Recognition of an Aliarcobacter HTH domain protein by a designed antibody Fv

The starting design was an antibody Fv that lay across the N-terminal helix of a DNA binding HTH domain-containing protein from Aliarcobacter. Nothing here was measured; every structure and outcome is a computed prediction.

Target: MSRNESNLIFITLYQKYNKMMLSKKEVANELGISLRTLNRRMEEKAALPSYTKNGGIFLFPLESVSKYISALGKL

Starting design: VH: EVKLEESGGGLVQPGGSMKLSCATSGFEFSVTWVDWVRQSPEKGLEWVAEINNIYMKRATYYAESVKGRFTISRDDSKRRVYLQMNTLRAEDTGIYYCTGLNLDTGVLYYWGQGTLVTVSA VL: DVVMTQTPLSLPVSLGNQASISCRSSQSVLSTLGLTLLHWYLQKPGQSPKLLIYKASNRASGVPDRFSGSGSGTDFTLKISRVEAEDLGVYFCSQDLYEPGTFGSGTKLEIK

Here is the predicted structure of the unmutated complex.
């Protein structure tokens, strides 16, 4: 039984959003950047949480966001 | 109404094998993390193993005392969790609880009634 | 492993009186996210453990407000303001910040 930082972030994000997938706007909020900045980083193919695209909609799994944020905290 | 029901416990000789089952209902199983916790008079409550949900890729974790001997698994279509116990030792004797993490609290919230495992010559 | 030390191991109490149970962890259970991963369970006779308090001070659903948890870092307290017969059993503290998650040895609350 372990609540490493990634697991804690996952639980915290679930408690905040009550869903397993985040929108671009929600991800920008959690990364502390504007939606415009997130869009630019996606166009530049910068390192970002993994996502899926379905009919023009971008969805980011909580697991991918939690692991990404955890990795940033180790810098 | 959340329910967890353990089964498969009993008497087994040292070196033997046993498979525990946990039937679950009344929650969204696909998002729940499930743990096995055991209880004995000598060691009290001990965490044994955990299996994450599908969104965390069903990652598994084991207490050092059981690594290489026990395997946790889940069948999401049947809403069941299993604990395969091999090379059993007297120290593995205890009541085994199936427990479920409530994401709203982030804690092991749901507990079954337990199944007794006795490892004795 | 993080050792969880409970005191007392046995707590006789008169009904209606206050009970206080201490839990000390061998390492701080405050996460880098500011969450204190210290929890309390009650195991009534013949039953499995049931969550009582989570994250040091939050009552689980259905837990009466006569139960309260407090503390920080390594030192934690569970208080029962007016003990009732249904409160009897063994109380366990638990941490799940560090692998492996660990439990205290328990405090048996019993009638004086």
């Amino acid at each position: 039984m372990s609540r490493n930082e990634s697991n804690l972030i996952f639980i915290t994000l679930y408690q905040k959003y009550n869903k397993m997938m985040l929108s671009k706007k929600e991800v920008a909020n959690e990364l502390g950047i504007s939606l415009r900045t997130l869009n630019r980083r996606m166009e530049e193919k910068a390192a970002l949480p993994s996502y899926t695209k379905n009919g023009g909609i971008f969805l980011f799994p909580l697991e991918s966001v939690s692991k990404y944020i955890s990795a940033l905290g180790k810098l | 109404e959340v329910k967890l029901e353990e089964s498969g416990g009993g008497l087994v000789q040292p070196g033997g094998s046993m498979k525990l089952s946990c039937a679950t209902s009344g929650f969204e199983f696909s998002v729940t993390w499930v743990d096995w916790v055991r209880q004995s008079p000598e060691k009290g409550l001990e965490w044994v193993a955990e299996i994450n949900n599908i969104y965390m890729k069903r990652a598994t974790y084991y207490a050092e005392s059981v690594k290489g001997r026990f395997t946790i698994s889940r069948d999401d279509s049947k809403r069941r969790v299993y604990l395969q116990m091999n090379t059993l030792r007297a120290e593995d004797t205890g009541i085994y609880y199936c427990t479920g993490l409530n994401l709203d609290t982030g804690v092991l919230y749901y507990w079954g009634q337990g199944t007794l495992v006795t490892v004795s010559a | 492993d993080v050792v969880m030390t409970q005191t007392p191991l046995s707590l006789p109490v008169s009904l209606g009186n206050q009970a206080s149970i201490s839990c000390r962890s061998s390492q701080s259970v405050l996460s880098t996210l500011g969450l204190t991963l210290l929890h309390w369970y009650l195991q009534k006779p013949g039953q499995s453990p049931k969550l009582l308090i989570y994250k040091a001070s939050n009552r689980a659903s259905g837990v009466p407000d006569r139960f309260s948890g407090s503390g920080s870092g390594t030192d934690f307290t569970l208080k029962i303001s007016r003990v009732e017969a249904e409160d009897l059993g063994v109380y366990f503290c638990s941490q799940d910040l560090y692998e492996p998650g660990t439990f205290g040895s328990g405090t048996k609350l019993e009638i004086k």

Numbering is sequential along each chain. Binder residues carry HC (heavy chain) or LC (light chain), and unlabelled residues belong to the target. At the outset, HC E50 and LC D96 formed salt bridges with R3. HC W33 covered R3, N7, F10 and I11, LC L33 lay against L8 and I9, and the third heavy-chain loop reached Y14 and Q15.

The HC L103V + LC L35I + LC E99D variant was expected to bind more tightly than the start, and became the working design. The pose shifted: the valine added contact with I11, the isoleucine met L8, and the shorter acid left S2 for a salt bridge with R3. HC E50 and HC N52 also gained hydrogen bonds to N7, so no single change could be credited.

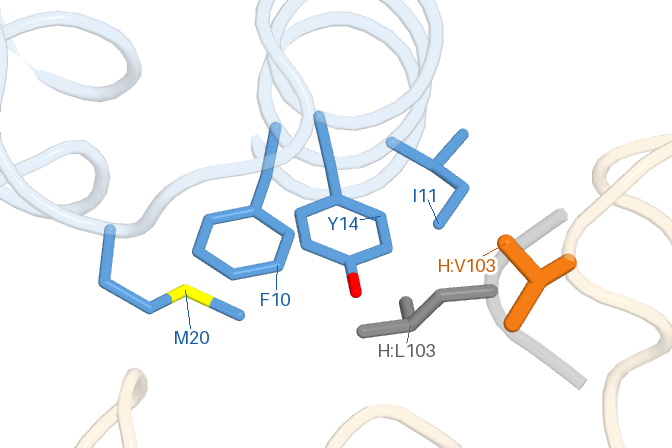
HC L103V near F10, I11 and Y14, with the old side chain gray, the new one orange and target residues blue. Each close-up shows one of several predicted models, with close polar atoms joined by dashes; some don't hold up in repeat predictions, and the text doesn't count them.

Modelled with the target, the LC L33I variant seemed a stronger binder and was kept. Both isomers touched L8 and I9. Branching closer to the backbone may have fitted this hydrophobic patch better, although the contacts alone did not explain the gain.

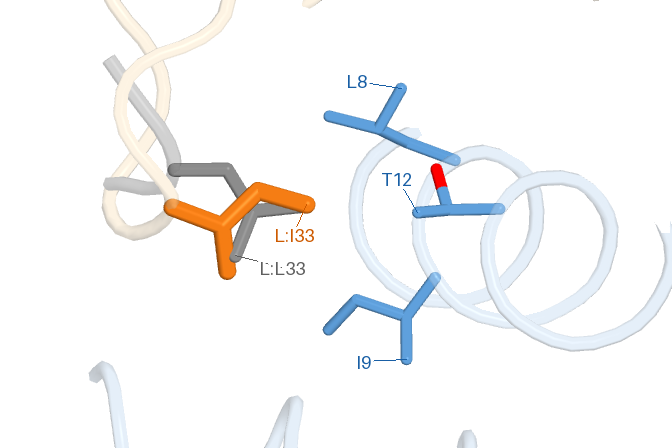
LC L33I beside L8, I9 and T12.

With HC Y109D + LC T32I + LC L37Q + LC D96S, predicted binding increased, and all four were carried forward. LC I32 gave up a side-chain hydrogen bond to E5 but kept the backbone one and extended to S70, while LC I33 reached T12. This broader packing perhaps outweighed the loss of the backbone bond from LC D96 to N4. LC Q37 still met L8, and HC 109 remained without lasting contact.

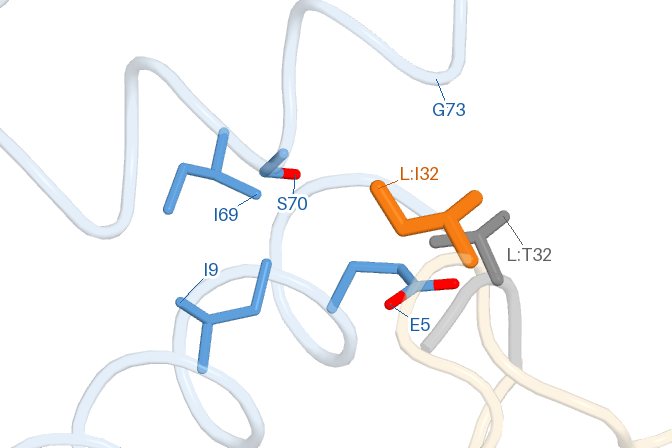
LC T32I among E5, I9, I69, S70 and G73.

The HC E28L + HC Y55F + HC G106N + LC G101A variant was expected to bind far more weakly than the working design, and was dropped. Leucine could not replace the glutamate's hydrogen bond to Y14. The phenylalanine retained F10 and M20, the asparagine met I11, and the alanine only grazed N4. The lost bond probably contributed, and replacing two glycines may have strained their loops.

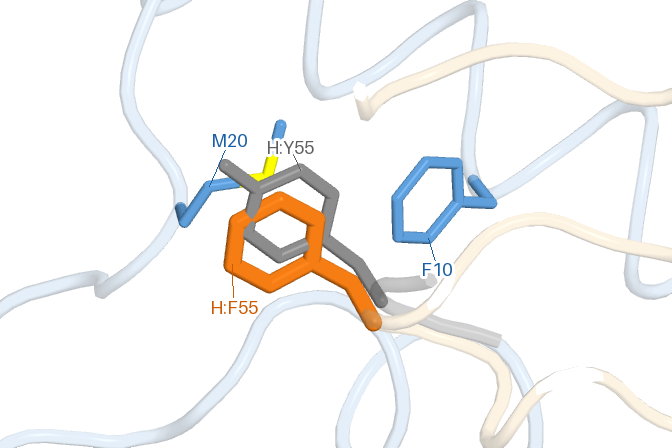
HC Y55F beside F10 and M20.

In the modelled complex, HC M56F seemed to bind about as well as the working design and was not adopted. The ring kept F10 and E63 and exchanged S6 for K67, while HC K57 lost its salt bridge to E63. Gains and losses may have cancelled.

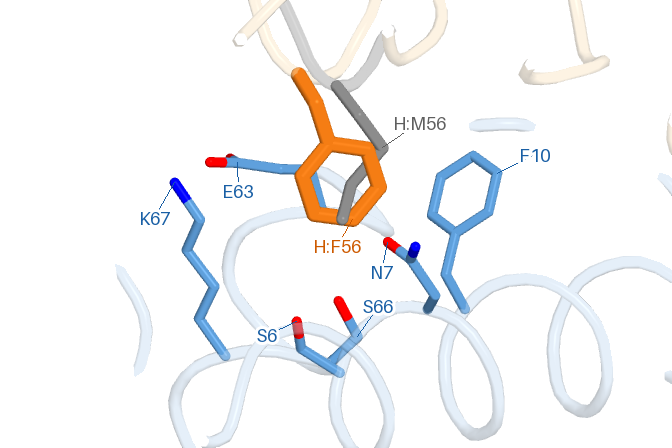
HC M56F near S6, F10, E63 and K67.

Once HC L101H + LC S31G + LC I35E was introduced, predicted binding fell, and the variant was set aside. The histidine lost I11 and the glutamate lost L8, while the glycine replaced a serine that had hardly engaged the target. LC I33 also let go of L8 and T12, and HC E28 of Y14. Polar side chains probably suited this nonpolar stretch of helix poorly.

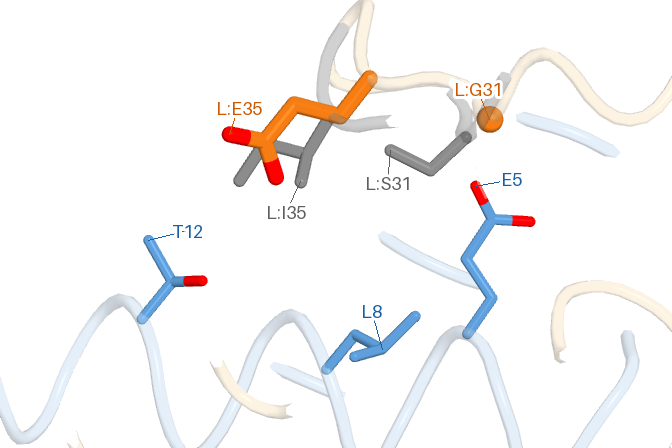
LC S31G + LC I35E near E5, L8 and T12.

The HC M56F + HC R58Y + LC Y98H variant was expected to bind more tightly, and became the working design. The phenylalanine made the same exchange as before, and HC 58 had no lasting contact in either form. The histidine released M1 but kept the backbone bond to N4, and LC I32 gained I9. Since HC M56F alone had been neutral, the benefit presumably required one or both of its companions.

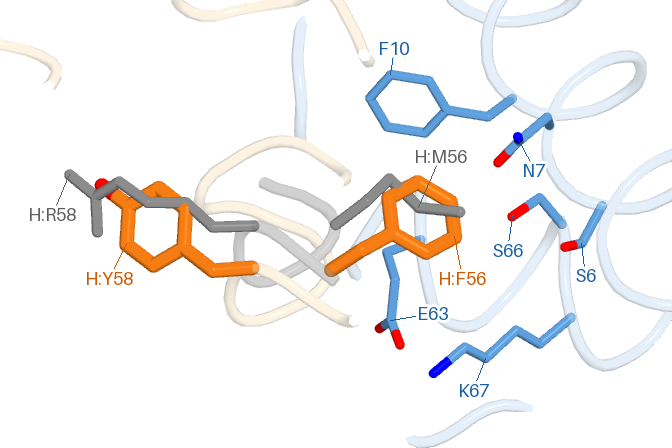
HC M56F + HC R58Y with F10, E63 and K67.

As modelled, HC V31I + HC F56A + HC V103I + LC D99I seemed a far weaker binder and was discarded. The heavy-chain isoleucines added contact with M20 and Y14, but alanine was too short to reach F10 and K67. LC I99 lay against R3 without balancing its charge, and the salt bridge from HC E50 vanished too. Depriving this arginine of its acidic partners was a likely cost.

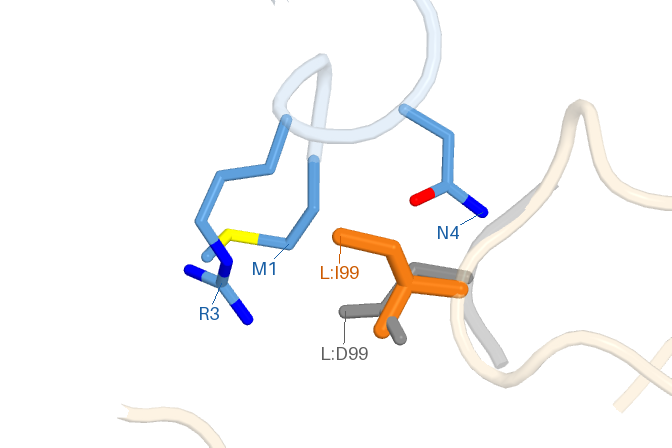
LC D99I beside M1, R3 and N4.

With LC S31I, predicted binding dropped sharply, so the serine stayed. Isoleucine pressed against E5 and L8, which serine had only brushed, but LC I32 lost I9 and LC I33 lost both L8 and I9. The added bulk apparently displaced its neighbours from the helix.

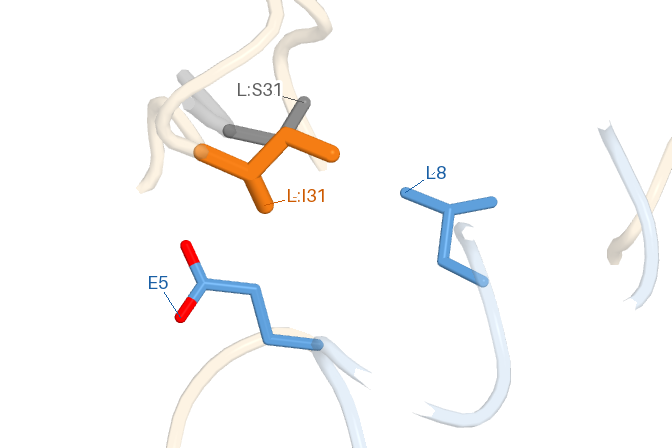
LC S31I beside E5 and L8.

The HC V31Y + HC G106F + LC I33M variant was expected to bind much more weakly and was rejected. The tyrosine hydrogen-bonded to Y14, and the phenylalanine spread over L8, I11, T12 and Q15. However, methionine surrendered the close packing of LC I33, and the bonds from HC E28 to Y14 and HC D104 to Q15 disappeared. The new aromatic contacts seemed a poor exchange for these.

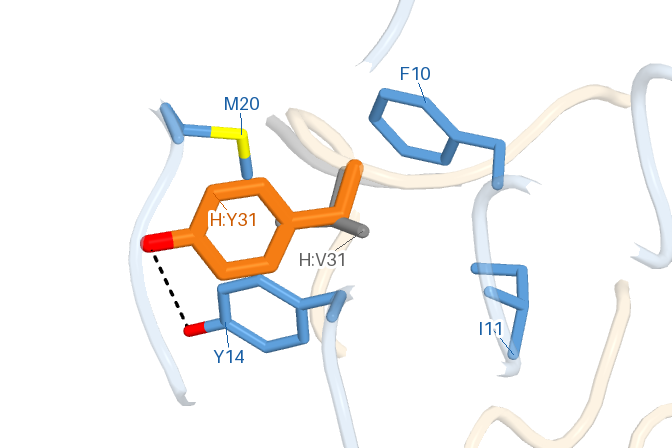
HC V31Y near F10, I11, Y14 and M20.

Modelled in the complex, HC E28I appeared a weaker binder and was not kept. Isoleucine could not accept a hydrogen bond from Y14 and made no lasting contact, and LC I32 slipped off I9. This single mutation supported the idea that the glutamate's bond was useful.

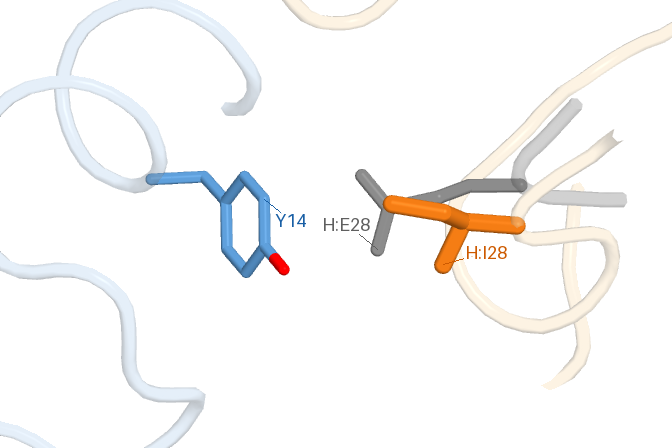
HC E28I with Y14.

With HC F56M + HC D104K + HC V107A, computed binding decreased, and the working design stood. Methionine gave up K67 as HC K57 regained E63, the lysine preserved the backbone bond to Q15, and HC 107 stayed out of contact. These contacts offered no clear explanation, though the charge reversal may have mattered.

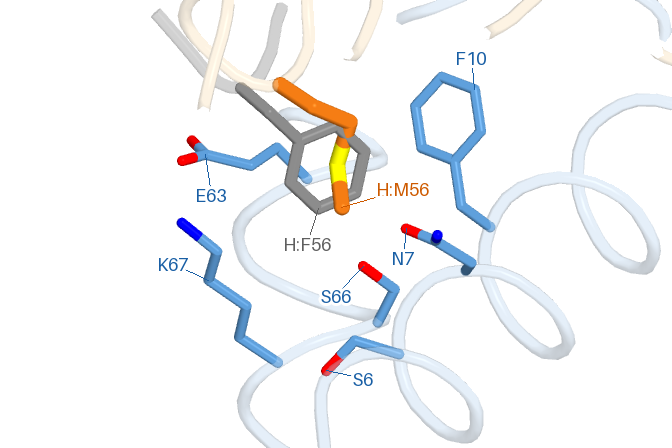
HC F56M near F10, E63 and K67.

The LC I33N variant was expected to bind far less tightly and was dropped. Asparagine, similar in size to isoleucine but polar, lost L8 and only skimmed I9 and T12, and LC I35 also left L8. An amide presumably gained too little on this surface to repay shedding its water.

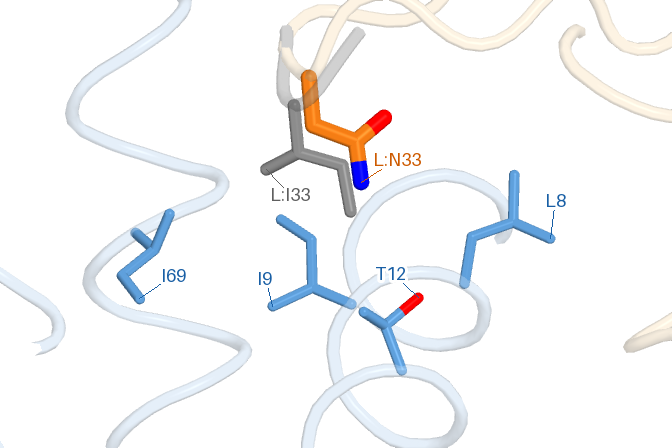
LC I33N near L8, I9, T12 and I69.

In its modelled complex, LC I33P seemed a much weaker binder and was set aside. Proline held none of the isoleucine's contacts, and LC I32 came away from I9, I69 and S70. Its ring restricts the backbone and may have reshaped the loop.

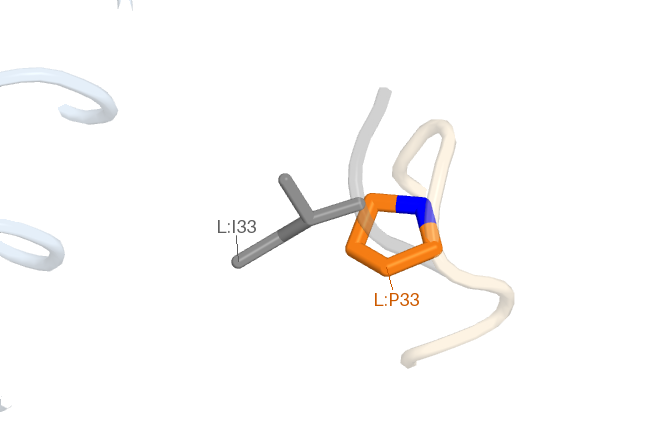
LC I33P, with the old binder laid onto the new pose and no target residue drawn.

Once HC V31I + HC G106A + LC Q37M was introduced, predicted binding stayed about level, and the working design was retained. The isoleucine still met Y14, the methionine still met L8, and the alanine scarcely reached the helix. Elsewhere, HC V103 gained Y14, HC E28 lost its bond to it, and LC I32 traded I9 and I69 for L72, changes that perhaps balanced.

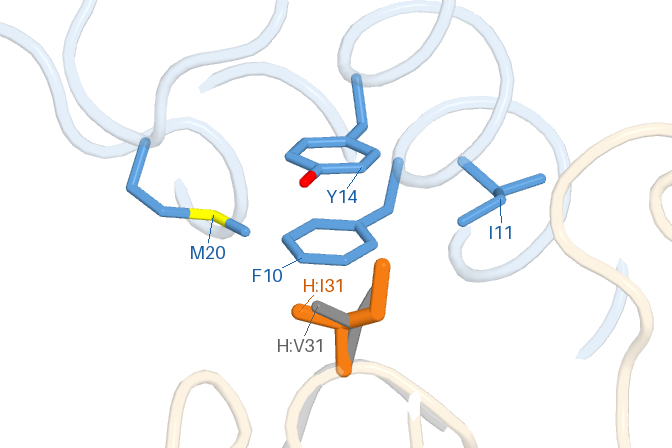
HC V31I near F10, I11, Y14 and M20.

The LC I33Y variant was expected to bind far more weakly and was rejected. Tyrosine kept I9 and T12, reached I69 and hydrogen-bonded to E30, yet it abandoned L8. Methionine, asparagine and proline had lost L8 too, suggesting that a close fit there mattered more than reach.

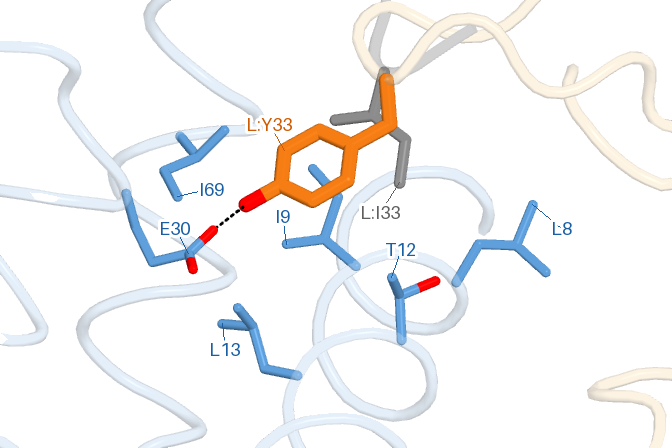
LC I33Y among L8, I9, T12, E30 and I69.

As modelled, HC W33Q + HC F56Y + LC S96Q appeared a weaker binder and was not adopted. HC Q33 hydrogen-bonded to N7 but lost the tryptophan's contact with I11. The tyrosine added hydrogen bonding to S6, and LC 96 remained marginal at N4. The new polar bonds probably could not replace the broad indole surface.

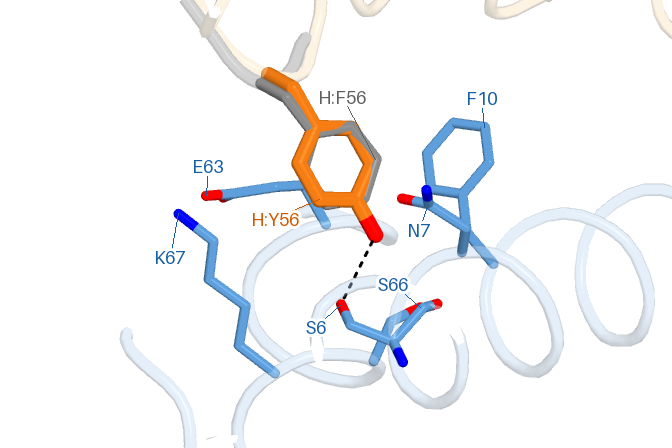
HC F56Y near S6, F10, E63 and K67.

With HC Y55H + HC L101P + LC I35L + LC D99S, predicted binding declined, and the variant was dropped. The histidine and leucine kept their predecessors' partners, but the proline lost I11, as did HC W33, and HC E28 released Y14. Serine exchanged the R3 salt bridge for hydrogen bonds to S2 and N4. Any of these losses could have contributed.

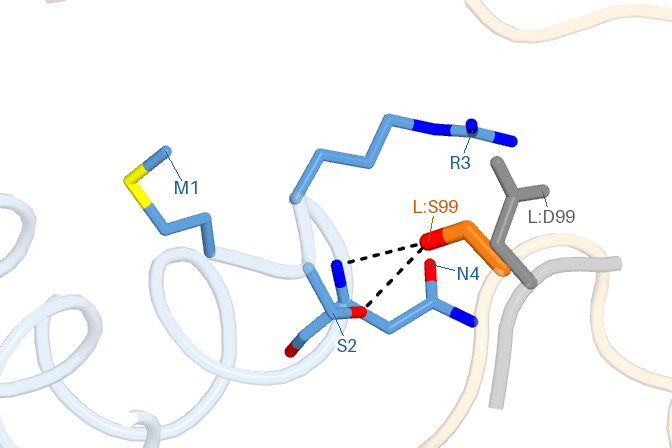
LC D99S beside M1, S2, R3 and N4.

The best design overall carried HC M56F + R58Y + L103V + Y109D and LC T32I + L33I + L35I + L37Q + D96S + Y98H + E99D. It was predicted to bind far better than the start, with a confidently modelled interface.

Final design: VH: EVKLEESGGGLVQPGGSMKLSCATSGFEFSVTWVDWVRQSPEKGLEWVAEINNIYFKYATYYAESVKGRFTISRDDSKRRVYLQMNTLRAEDTGIYYCTGLNVDTGVLDYWGQGTLVTVSA VL: DVVMTQTPLSLPVSLGNQASISCRSSQSVLSIIGITQLHWYLQKPGQSPKLLIYKASNRASGVPDRFSGSGSGTDFTLKISRVEAEDLGVYFCSQSLHDPGTFGSGTKLEIK

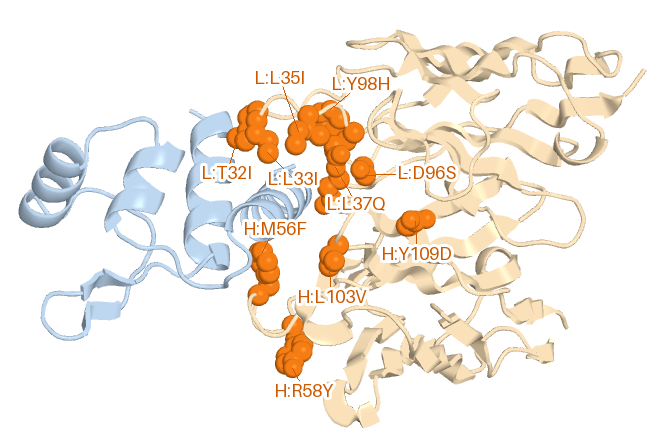
The final complex, with the target pale blue, the binder pale orange and side chains that differ from the start as orange spheres.

For this target, the predictions favored compact hydrophobic side chains along the N-terminal helix. The clearest case was isoleucine at LC 33, against L8, I9 and T12, flanked by LC I32 and LC I35 and with a small serine at LC 31. On evidence from combined mutations, they also favored nonpolar cover for I11 from HC W33, HC L101 and HC V103, and acids at HC 50 and LC 99 facing R3. Hydrogen bonds completed the site, from HC E28 to Y14, HC E50 and HC N52 to N7, and the loop backbones to N4, E5 and Q15. HC 56 accepted either methionine or phenylalanine against F10. The predictions disfavored polar, aromatic or proline residues at LC 33, bulk at LC 31, removal of the polar partners of R3 and Y14, and new contacts won at the expense of the packing around L8 and I11.